The target is a CENP-V/GFA domain-containing protein from Agaricineae.

Target sequence: MSSSSSSSSPKVRKGSCLCQAIKYEVTGEPITFRICHCGNCKKASGSSFMSNLFFTGKQIRILTGEDKMKFYPDRNTSSGHALNRHFCTECGSNVFLTPTSPQAIAKDVKIVTTGTLDDPFSTPVKAELFPEQKADWVVGIHVQPSKPKL

Starting binder, the first baseline: GLVPLEIVLEWAKELWFEVMHYDVSDEELRAFMEDVEANGYVFDADTDDELNRQLRRAFRGFLKRQQ

Predicted complex (target, then binder):
Amino acid sequence: MSSSSSSSSPKVRKGSCLCQAIKYEVTGEPITFRICHCGNCKKASGSSFMSNLFFTGKQIRILTGEDKMKFYPDRNTSSGHALNRHFCTECGSNVFLTPTSPQAIAKDVKIVTTGTLDDPFSTPVKAELFPEQKADWVVGIHVQPSKPKL
Amino acid sequence: GLVPLEIVLEWAKELWFEVMHYDVSDEELRAFMEDVEANGYVFDADTDDELNRQLRRAFRGFLKRQQ
Repeated sequence: MSSSSSSSSPKVRKGSCLCQAIKYEVTGEPITFRICHCGNCKKASGSSFMSNLFFTGKQIRILTGEDKMKFYPDRNTSSGHALNRHFCTECGSNVFLTPTSPQAIAKDVKIVTTGTLDDPFSTPVKAELFPEQKADWVVGIHVQPSKPKL
Repeated sequence: GLVPLEIVLEWAKELWFEVMHYDVSDEELRAFMEDVEANGYVFDADTDDELNRQLRRAFRGFLKRQQ
């Protein structure tokens, strides 16, 4: 029996929009997993929060449907730079977010929405962003303890 | 009470990520803390909410001054 797993190879996970026009792969583990409770993320997702995996762009390959994707440059940001919210023009799925500050571009930051990632992942939630805007009824998000409390 | 520097620094790193979407460098963090000192911000908080508000105010001011 020689079908031993190749633990040296980076794991590839597949993702897609609702209508399947856009298909992508992510290679390797994400940099971090964050839940965002800001109003813009709520409006973009149509949910009480947005669930985001952070990658570098070289970890992401769009397989099909790039021509079906547009982005909204969300300029209502504290950074002073737009956050581009990429969505499928056929079904509306928000697939990627890309920050546009020169520093974030130099670091090749690309964010994947977990709802469009089809394969399971085990990365724990590192932190909740804008936790003061979290809806009172949202409970049960298990977050790694990462900063000292007062 | 006055918040220890190590707590302020860890909270500042998390706030930086929240706003900028990348991890702050040591140089960038130093620049922020120098701006905090230059502009007289004091982090004197008894609750997480108080510290959060104080840090956000300071960081917003810092970002505006960098423009």

Every structure and every outcome below is computed: the verdicts on binding say how good the interface looks to a model, and no experiment stands behind them.

## Step 1: I7T

Ile7 sits on the binder's first helix, where its side chain rests against the target's Pro148, near the end of the target chain. The mutation swaps it for Thr, which is smaller and more polar.

The predicted effect is neutral, and the baseline stays as it is. Thr7 keeps only a marginal touch on Pro148 and Leu150. Ile7 probably contributes little here that the neighboring contacts cannot cover.

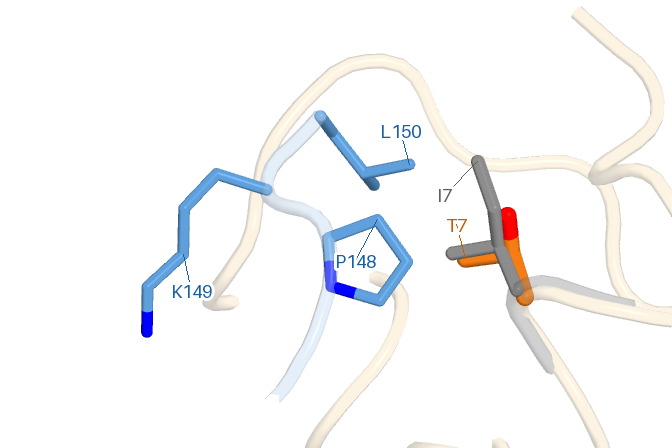
Close-up of I7T beside the target's Pro148, Lys149 and Leu150, with the old side chain in gray, the new one in orange and the target residues in blue. In every panel, a dashed line is a polar contact in that particular model; the description keeps to bonds found in a majority of the models.

## Step 2: E14G

Glu14, further along the same helix, forms a salt bridge with the target's Arg34 and lies against its Lys147. Gly removes the whole side chain, charge included.

Predicted affinity is essentially unchanged, so the baseline is kept. Gly14 has no lasting contact with the target, and the hydrogen bond from the binder's Asp48 to the backbone of Leu150 disappears as well. The charge pair with Arg34 may be worth little to this interface, perhaps because it is exposed to water.

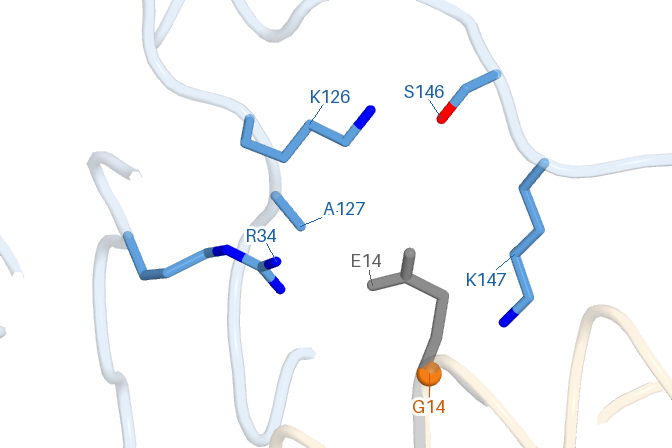
Close-up of E14G, with the target's Arg34, Lys126, Ala127, Ser146 and Lys147.

## Step 3: N52R

Asn52 is on the binder's third helix and only grazes the target's Glu132. Arg is longer and carries a positive charge.

This mutation is predicted to improve binding, and it joins the baseline. Arg52 lies along Pro131 and forms a salt bridge with Glu132. Ile7 also reaches Leu150, while Asp48 loses its hydrogen bond to the backbone there. The likely reason for the gain is the new pairing of opposite charges at Glu132.

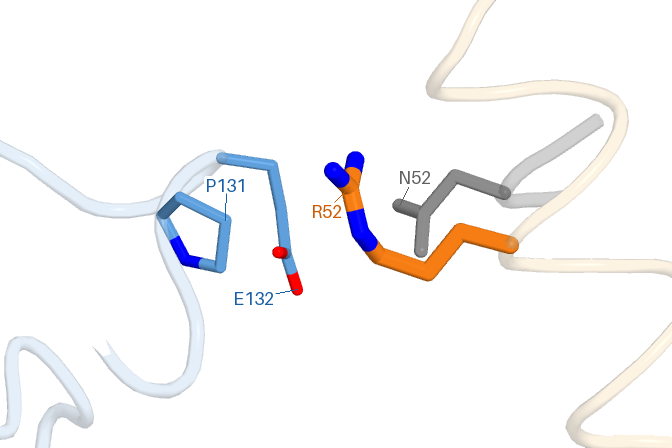
Close-up of N52R, with the target's Pro131 and Glu132.

## Step 4: R56L

Arg56 is one helical turn beyond Arg52 and forms its own salt bridge with Glu132. Leu is nonpolar and cannot do that.

The variant is less likely to bind, by the model, and the baseline stands. Leu56 finds no stable partner on the target. Elsewhere there are gains: Asp48 regains its hydrogen bond to the backbone of Leu150, Arg52 leans on Glu132, and Arg60 hydrogen-bonds to Ser78. Losing the charge pair may play a part, but the contacts do not settle the matter.

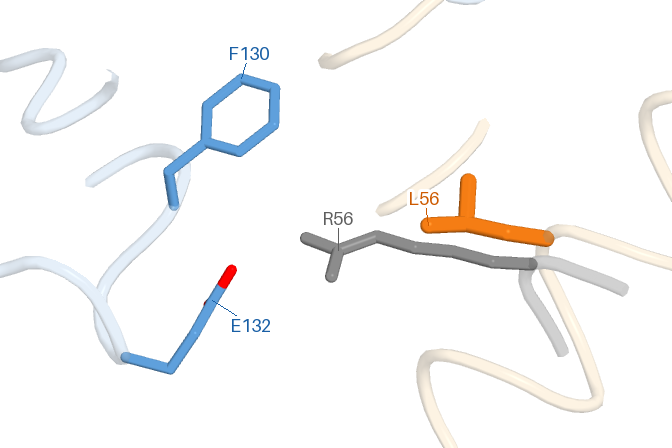
Close-up of R56L, with the target's Phe130 and Glu132.

## Step 5: Y22R

Tyr22 is in the loop after the first helix and covers the target's Gln103, Ala104 and Lys107, all on one target helix. Arg replaces the aromatic ring with a flexible, positively charged chain.

The mutation is predicted to destabilize the complex strongly, and it is dropped. The model no longer settles on one way of docking, so there are no new contacts to read. A plausible reason is that Arg gives up the ring's broad surface and brings a positive charge toward Lys107.

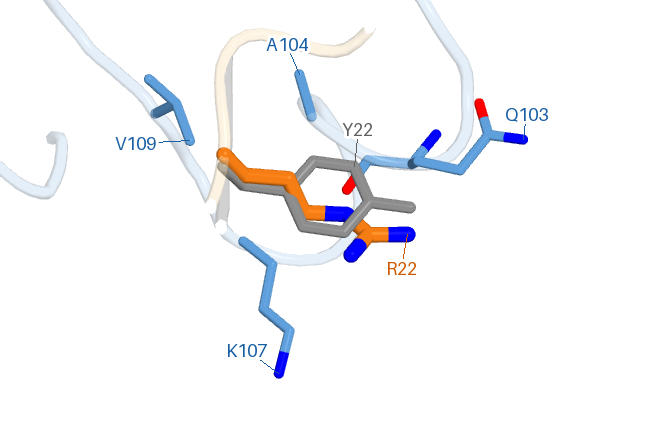
Close-up of Y22R, with the target's Gln103, Ala104, Lys107 and Val109.

## Step 6: R56M

Here position 56 is tried again from the same baseline, in which Arg56 pairs with Glu132. Met is uncharged, but long and flexible.

The model sees no real difference in binding, and the baseline is unchanged. Met56 makes no stable contact with the target, Arg52 leans on Glu132, and the salt bridge between Glu14 and Arg34 is lost. Leu56 gave up the same bond to Glu132 and came out worse, so that loss alone cannot explain both results, and the contacts do not show what does.

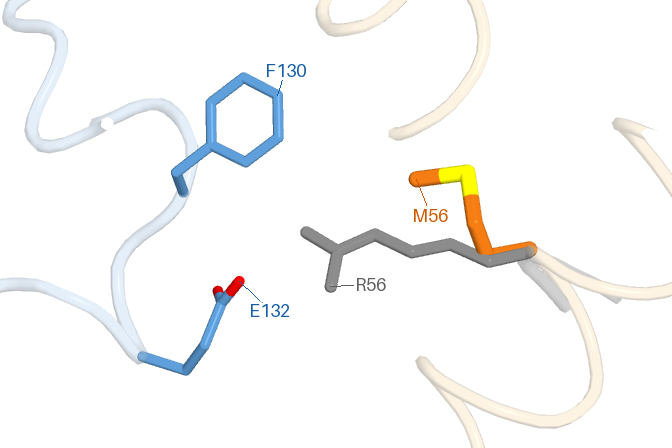
Close-up of R56M, with the target's Phe130 and Glu132.

## Step 7: W11L

Trp11, on the first helix, hydrogen-bonds through its side chain to the backbone of the target's Pro148. Leu is smaller and cannot form that bond.

Predicted binding holds level, and the baseline remains. Leu11 has no lasting contact of its own, while Glu14 gains a salt bridge with Lys147. That new charge pair may offset what Trp11 gave.

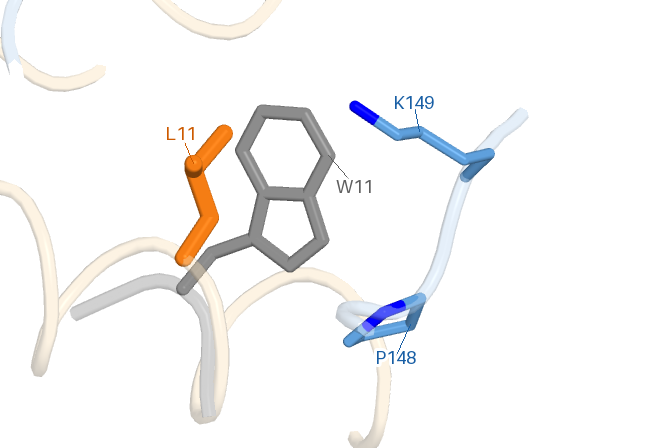
Close-up of W11L, with the target's Pro148 and Lys149.

## Step 8: H21D + L51E + R56I

Three positions change together. His21, in the loop after the first helix, rests on the target's Pro99; Leu51, on the third helix, covers Leu150; Arg56 pairs with Glu132. The first two become acidic and the third becomes nonpolar.

The predicted effect is strongly negative, and the baseline stays. No dependable docked arrangement emerges, so the new side chains cannot be placed. Acidic groups are a poor match for nonpolar Pro99 and Leu150, which may contribute, but the step cannot divide the blame.

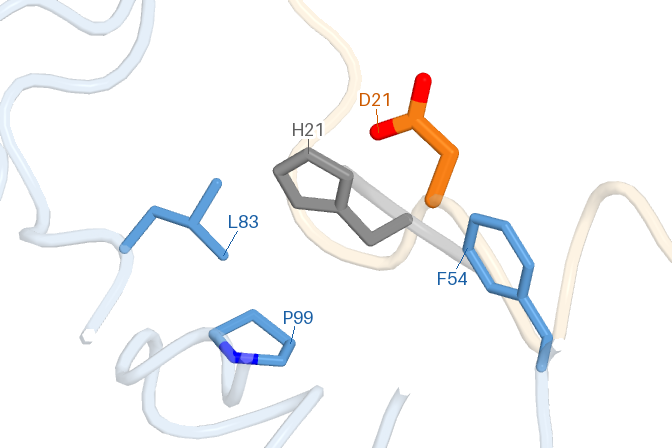
Close-up of H21D, with the target's Phe54, Leu83 and Pro99.

## Step 9: E6P + E10M + E18R

All three positions are on the first helix. Glu6 is only marginally near Pro148, and Glu10 lies against Lys147. Glu18 touches Leu129 and Phe130, and its side chain hydrogen-bonds to the backbone of Phe130.

Predicted affinity is far lower, and none of the three is kept. Pro6 and Met10 find no stable contact. Arg18 stays on Phe130 and pairs with Glu132, but the backbone hydrogen bond is gone. Val3 loses Leu150, Glu14 loses Arg34 and Arg56 loses Glu132. Proline tends to disturb a helix, which might account for such widespread losses, though the mutations cannot be separated here.

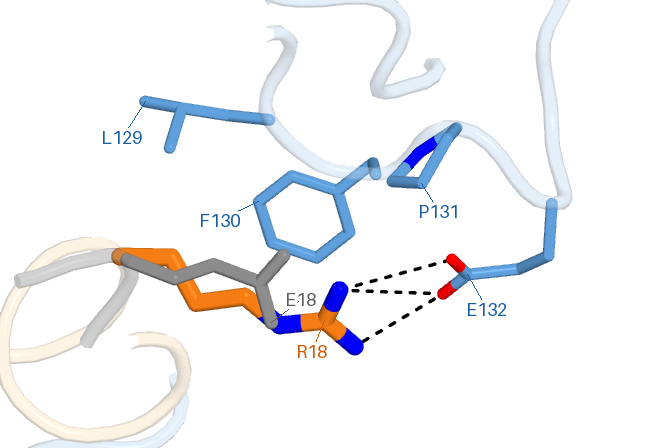
Close-up of E18R, with the target's Leu129, Phe130, Pro131 and Glu132.

## Step 10: E18L

Now position 18 changes alone. Glu18 still contacts Leu129 and Phe130 and hydrogen-bonds to the backbone of Phe130. Leu is similar in size but has no polar group.

This single mutation is predicted to impair binding severely, and the baseline is kept. Leu18 still rests on Phe130 but loses Leu129 and the hydrogen bond, and Glu14 lets go of Arg34. The most likely cause is the missing hydrogen bond, which a Leu side chain cannot form.

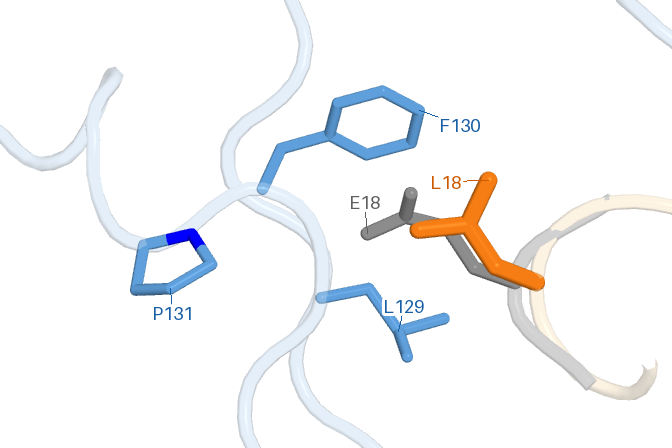
Close-up of E18L, with the target's Leu129, Phe130 and Pro131.

## Step 11: V3F + R56N

Val3, in the loop before the first helix, covers the target's Leu150, and Arg56 pairs with Glu132. Phe is much bulkier than Val; Asn is shorter than Arg and uncharged.

The pair is less likely to bind, by the model, and the baseline holds. Neither new residue keeps a stable contact with the target. Phe may be too large for the place Val3 occupies, but with both contacts lost at once, neither mutation can be singled out.

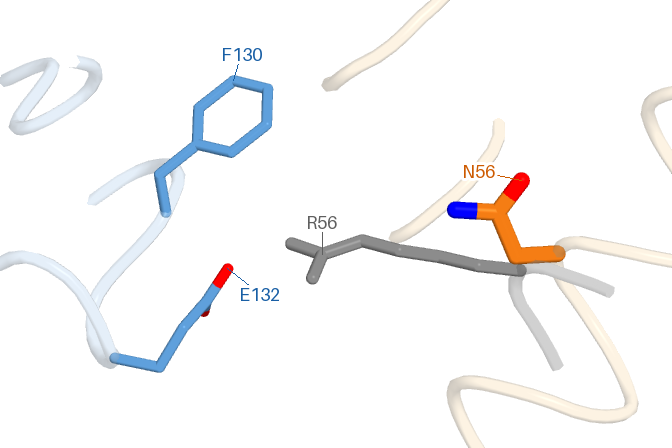
Close-up of R56N, with the target's Phe130 and Glu132.

## Step 12: H21V

His21 rests on the target's Pro99, at a largely nonpolar patch. Val is nonpolar too, but smaller, and it has no ring.

The complex is predicted to be much less stable, and the mutation is not carried forward. The model gives no trustworthy placement for Val21, so the contacts cannot say why.

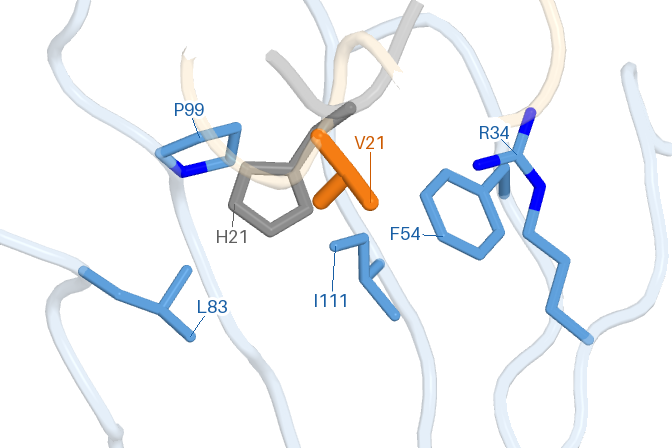
Close-up of H21V, with the target's Arg34, Phe54, Leu83, Pro99 and Ile111.

## Step 13: W11Y + E14D

Trp11 hydrogen-bonds to the backbone of Pro148, and Glu14 pairs with Arg34. Tyr keeps an aromatic ring in a smaller side chain; Asp keeps the negative charge on a shorter one.

Together they are predicted to stabilize the complex, and both enter the baseline. Tyr11 lies against Lys149, while Asp14 has no lasting contact. An aromatic ring can sit well against a lysine chain, which may help, but the two mutations were not tested apart.

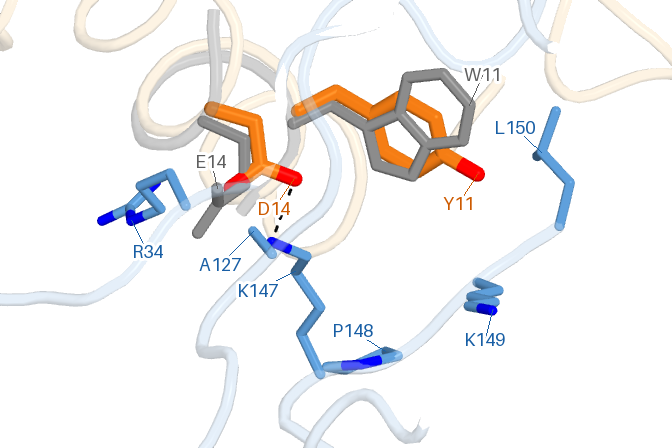
Close-up of W11Y and E14D, with the target's Arg34, Ala127, Lys147, Pro148, Lys149 and Leu150.

## Step 14: H21L

In the new baseline, His21 touches the target's Phe54, Leu83 and Pro99. Leu is nonpolar, like those neighbors, and larger than Val.

Even so, the predicted effect is sharply negative, and His21 stays. Once more the model does not commit to a docked arrangement. Polarity alone would have favored Leu, and the contacts offer no explanation.

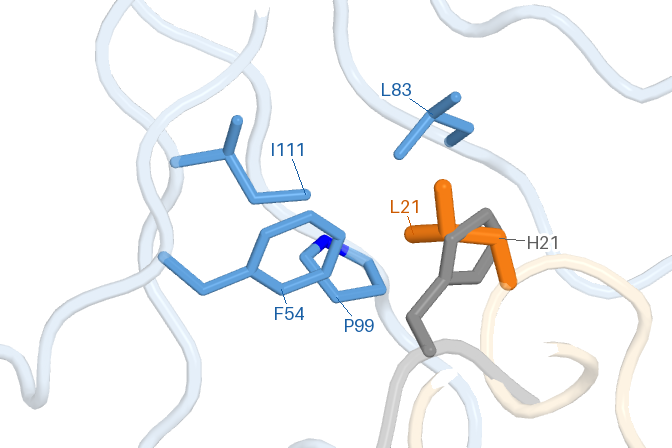
Close-up of H21L, with the target's Phe54, Leu83, Pro99 and Ile111.

## Step 15: E10W + F17I + L63V

Glu10 lies against Lys147. Phe17, in the middle of the first helix's contact face, covers Thr32, Arg34, Phe54 and Leu129. Leu63, on the third helix, is only loosely near Ser78 and Ser79.

Predicted affinity is lower, and the baseline stands. Trp10 spreads over Pro145, Ser146, Lys147 and Pro148, Tyr11 adds Lys147, Asp14 pairs with Arg34, and His21 trades Phe54 for Thr77. Ile17 loses Thr32, and Val63 touches nothing steadily. Ile fills less space than Phe, which may matter, but more contact elsewhere plainly does not guarantee a better prediction.

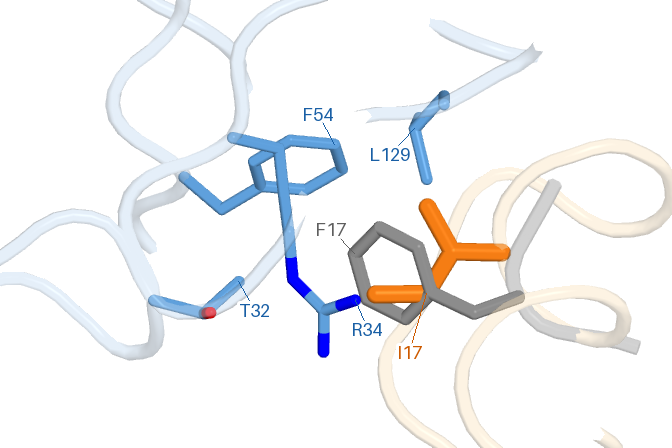
Close-up of F17I, with the target's Thr32, Arg34, Phe54 and Leu129.

## Step 16: D14Y + F17Y + R52E

Asp14 has no lasting contact, Phe17 covers Thr32, Arg34, Phe54 and Leu129, and Arg52 lies on Pro131, close to Glu132. Tyr17 adds a hydroxyl to the ring, and Glu52 reverses a charge.

The combination is far less likely to bind, by the model, and all three are dropped. No reliable docking is predicted. Glu52 would put a negative charge near Glu132, a probable source of repulsion, though its share of the damage is unknown.

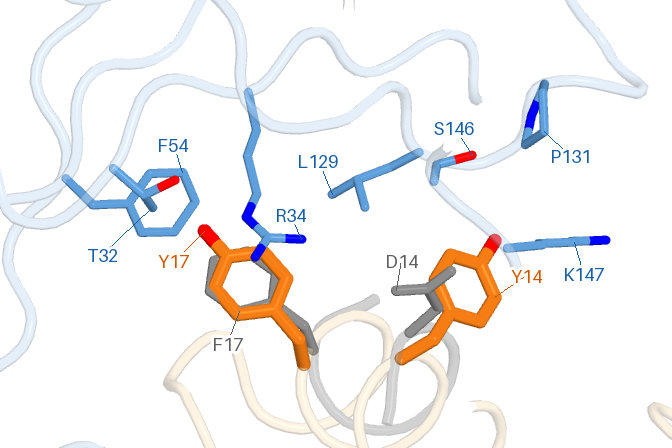
Close-up of F17Y and D14Y, with the target's Thr32, Arg34, Phe54, Leu129, Pro131, Ser146 and Lys147.

## Step 17: L15A + H21L + V36A

H21L returns, this time with two mutations at positions that do not touch the target: Leu15 on the first helix and Val36 on the second. Both become the smaller Ala. His21 covers Phe54, Leu83 and Pro99.

The trio is predicted to improve binding, and it becomes the baseline. Leu21 covers the same target residues as His21 did, and Ile7 gains Lys149. Since H21L alone did badly from this same baseline, its companions seem to matter, perhaps by changing how the binder itself packs. The contacts do not show how.

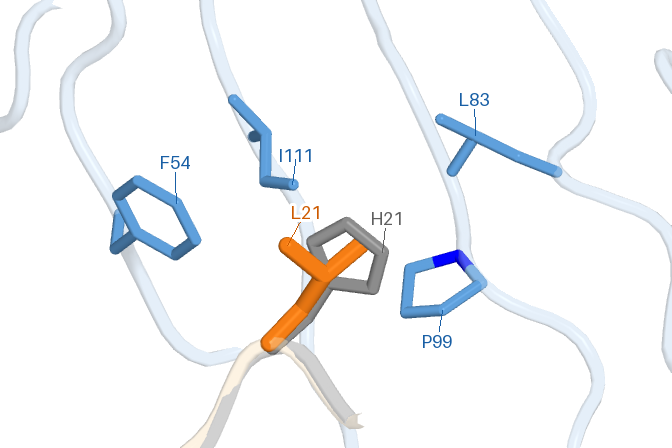
Close-up of H21L, with the target's Phe54, Leu83, Pro99 and Ile111.

## The best design

The last baseline is the overall best, and its predicted affinity is far higher than the starting design's. It carries W11Y, E14D, L15A, H21L, V36A and N52R.

Final sequence: GLVPLEIVLEYAKDAWFEVMLYDVSDEELRAFMEDAEANGYVFDADTDDELRRQLRRAFRGFLKRQQ

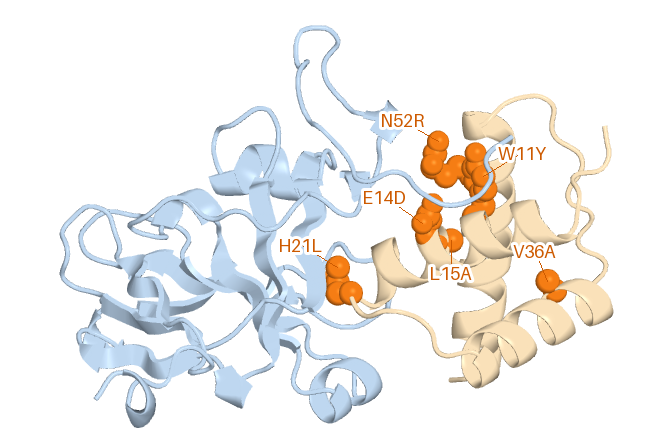
The whole final complex, with the target in pale blue, the binder in pale orange and the side chains that differ from the start as orange spheres.

## What this target wants from a binder

The predictions favor a first helix that keeps Glu18, whose side chain hydrogen-bonds to the backbone of Phe130. Leu there is strongly disfavored, and Arg fails in a combination. Beside it, Phe17 fills the area around Thr32, Arg34, Phe54 and Leu129; Ile and Tyr appear only in losing combinations, so keeping Phe is the cautious choice.

In the following loop, Tyr22 suits Gln103, Ala104 and Lys107, and a positive charge there is best avoided. Position 21 faces nonpolar Phe54, Leu83 and Pro99, but it is delicate: Val and Leu fail alone, and Leu succeeds only alongside L15A and V36A.

On the third helix, Glu132 favors a positive partner. Arg52 is the clearest single gain, and an acidic residue there is a risk. Arg56 is a sound default, although Met does equally well and Leu does worse.

Near the end of the target chain, small nonpolar side chains such as Val3 and Leu51 suit Leu150, though their replacements were tested only in combinations. Positions 7, 11 and 14 tolerate change, and Tyr11 with Asp14 is the favored pair. Extra contact in this region, as with Trp10, is no assurance of a better prediction.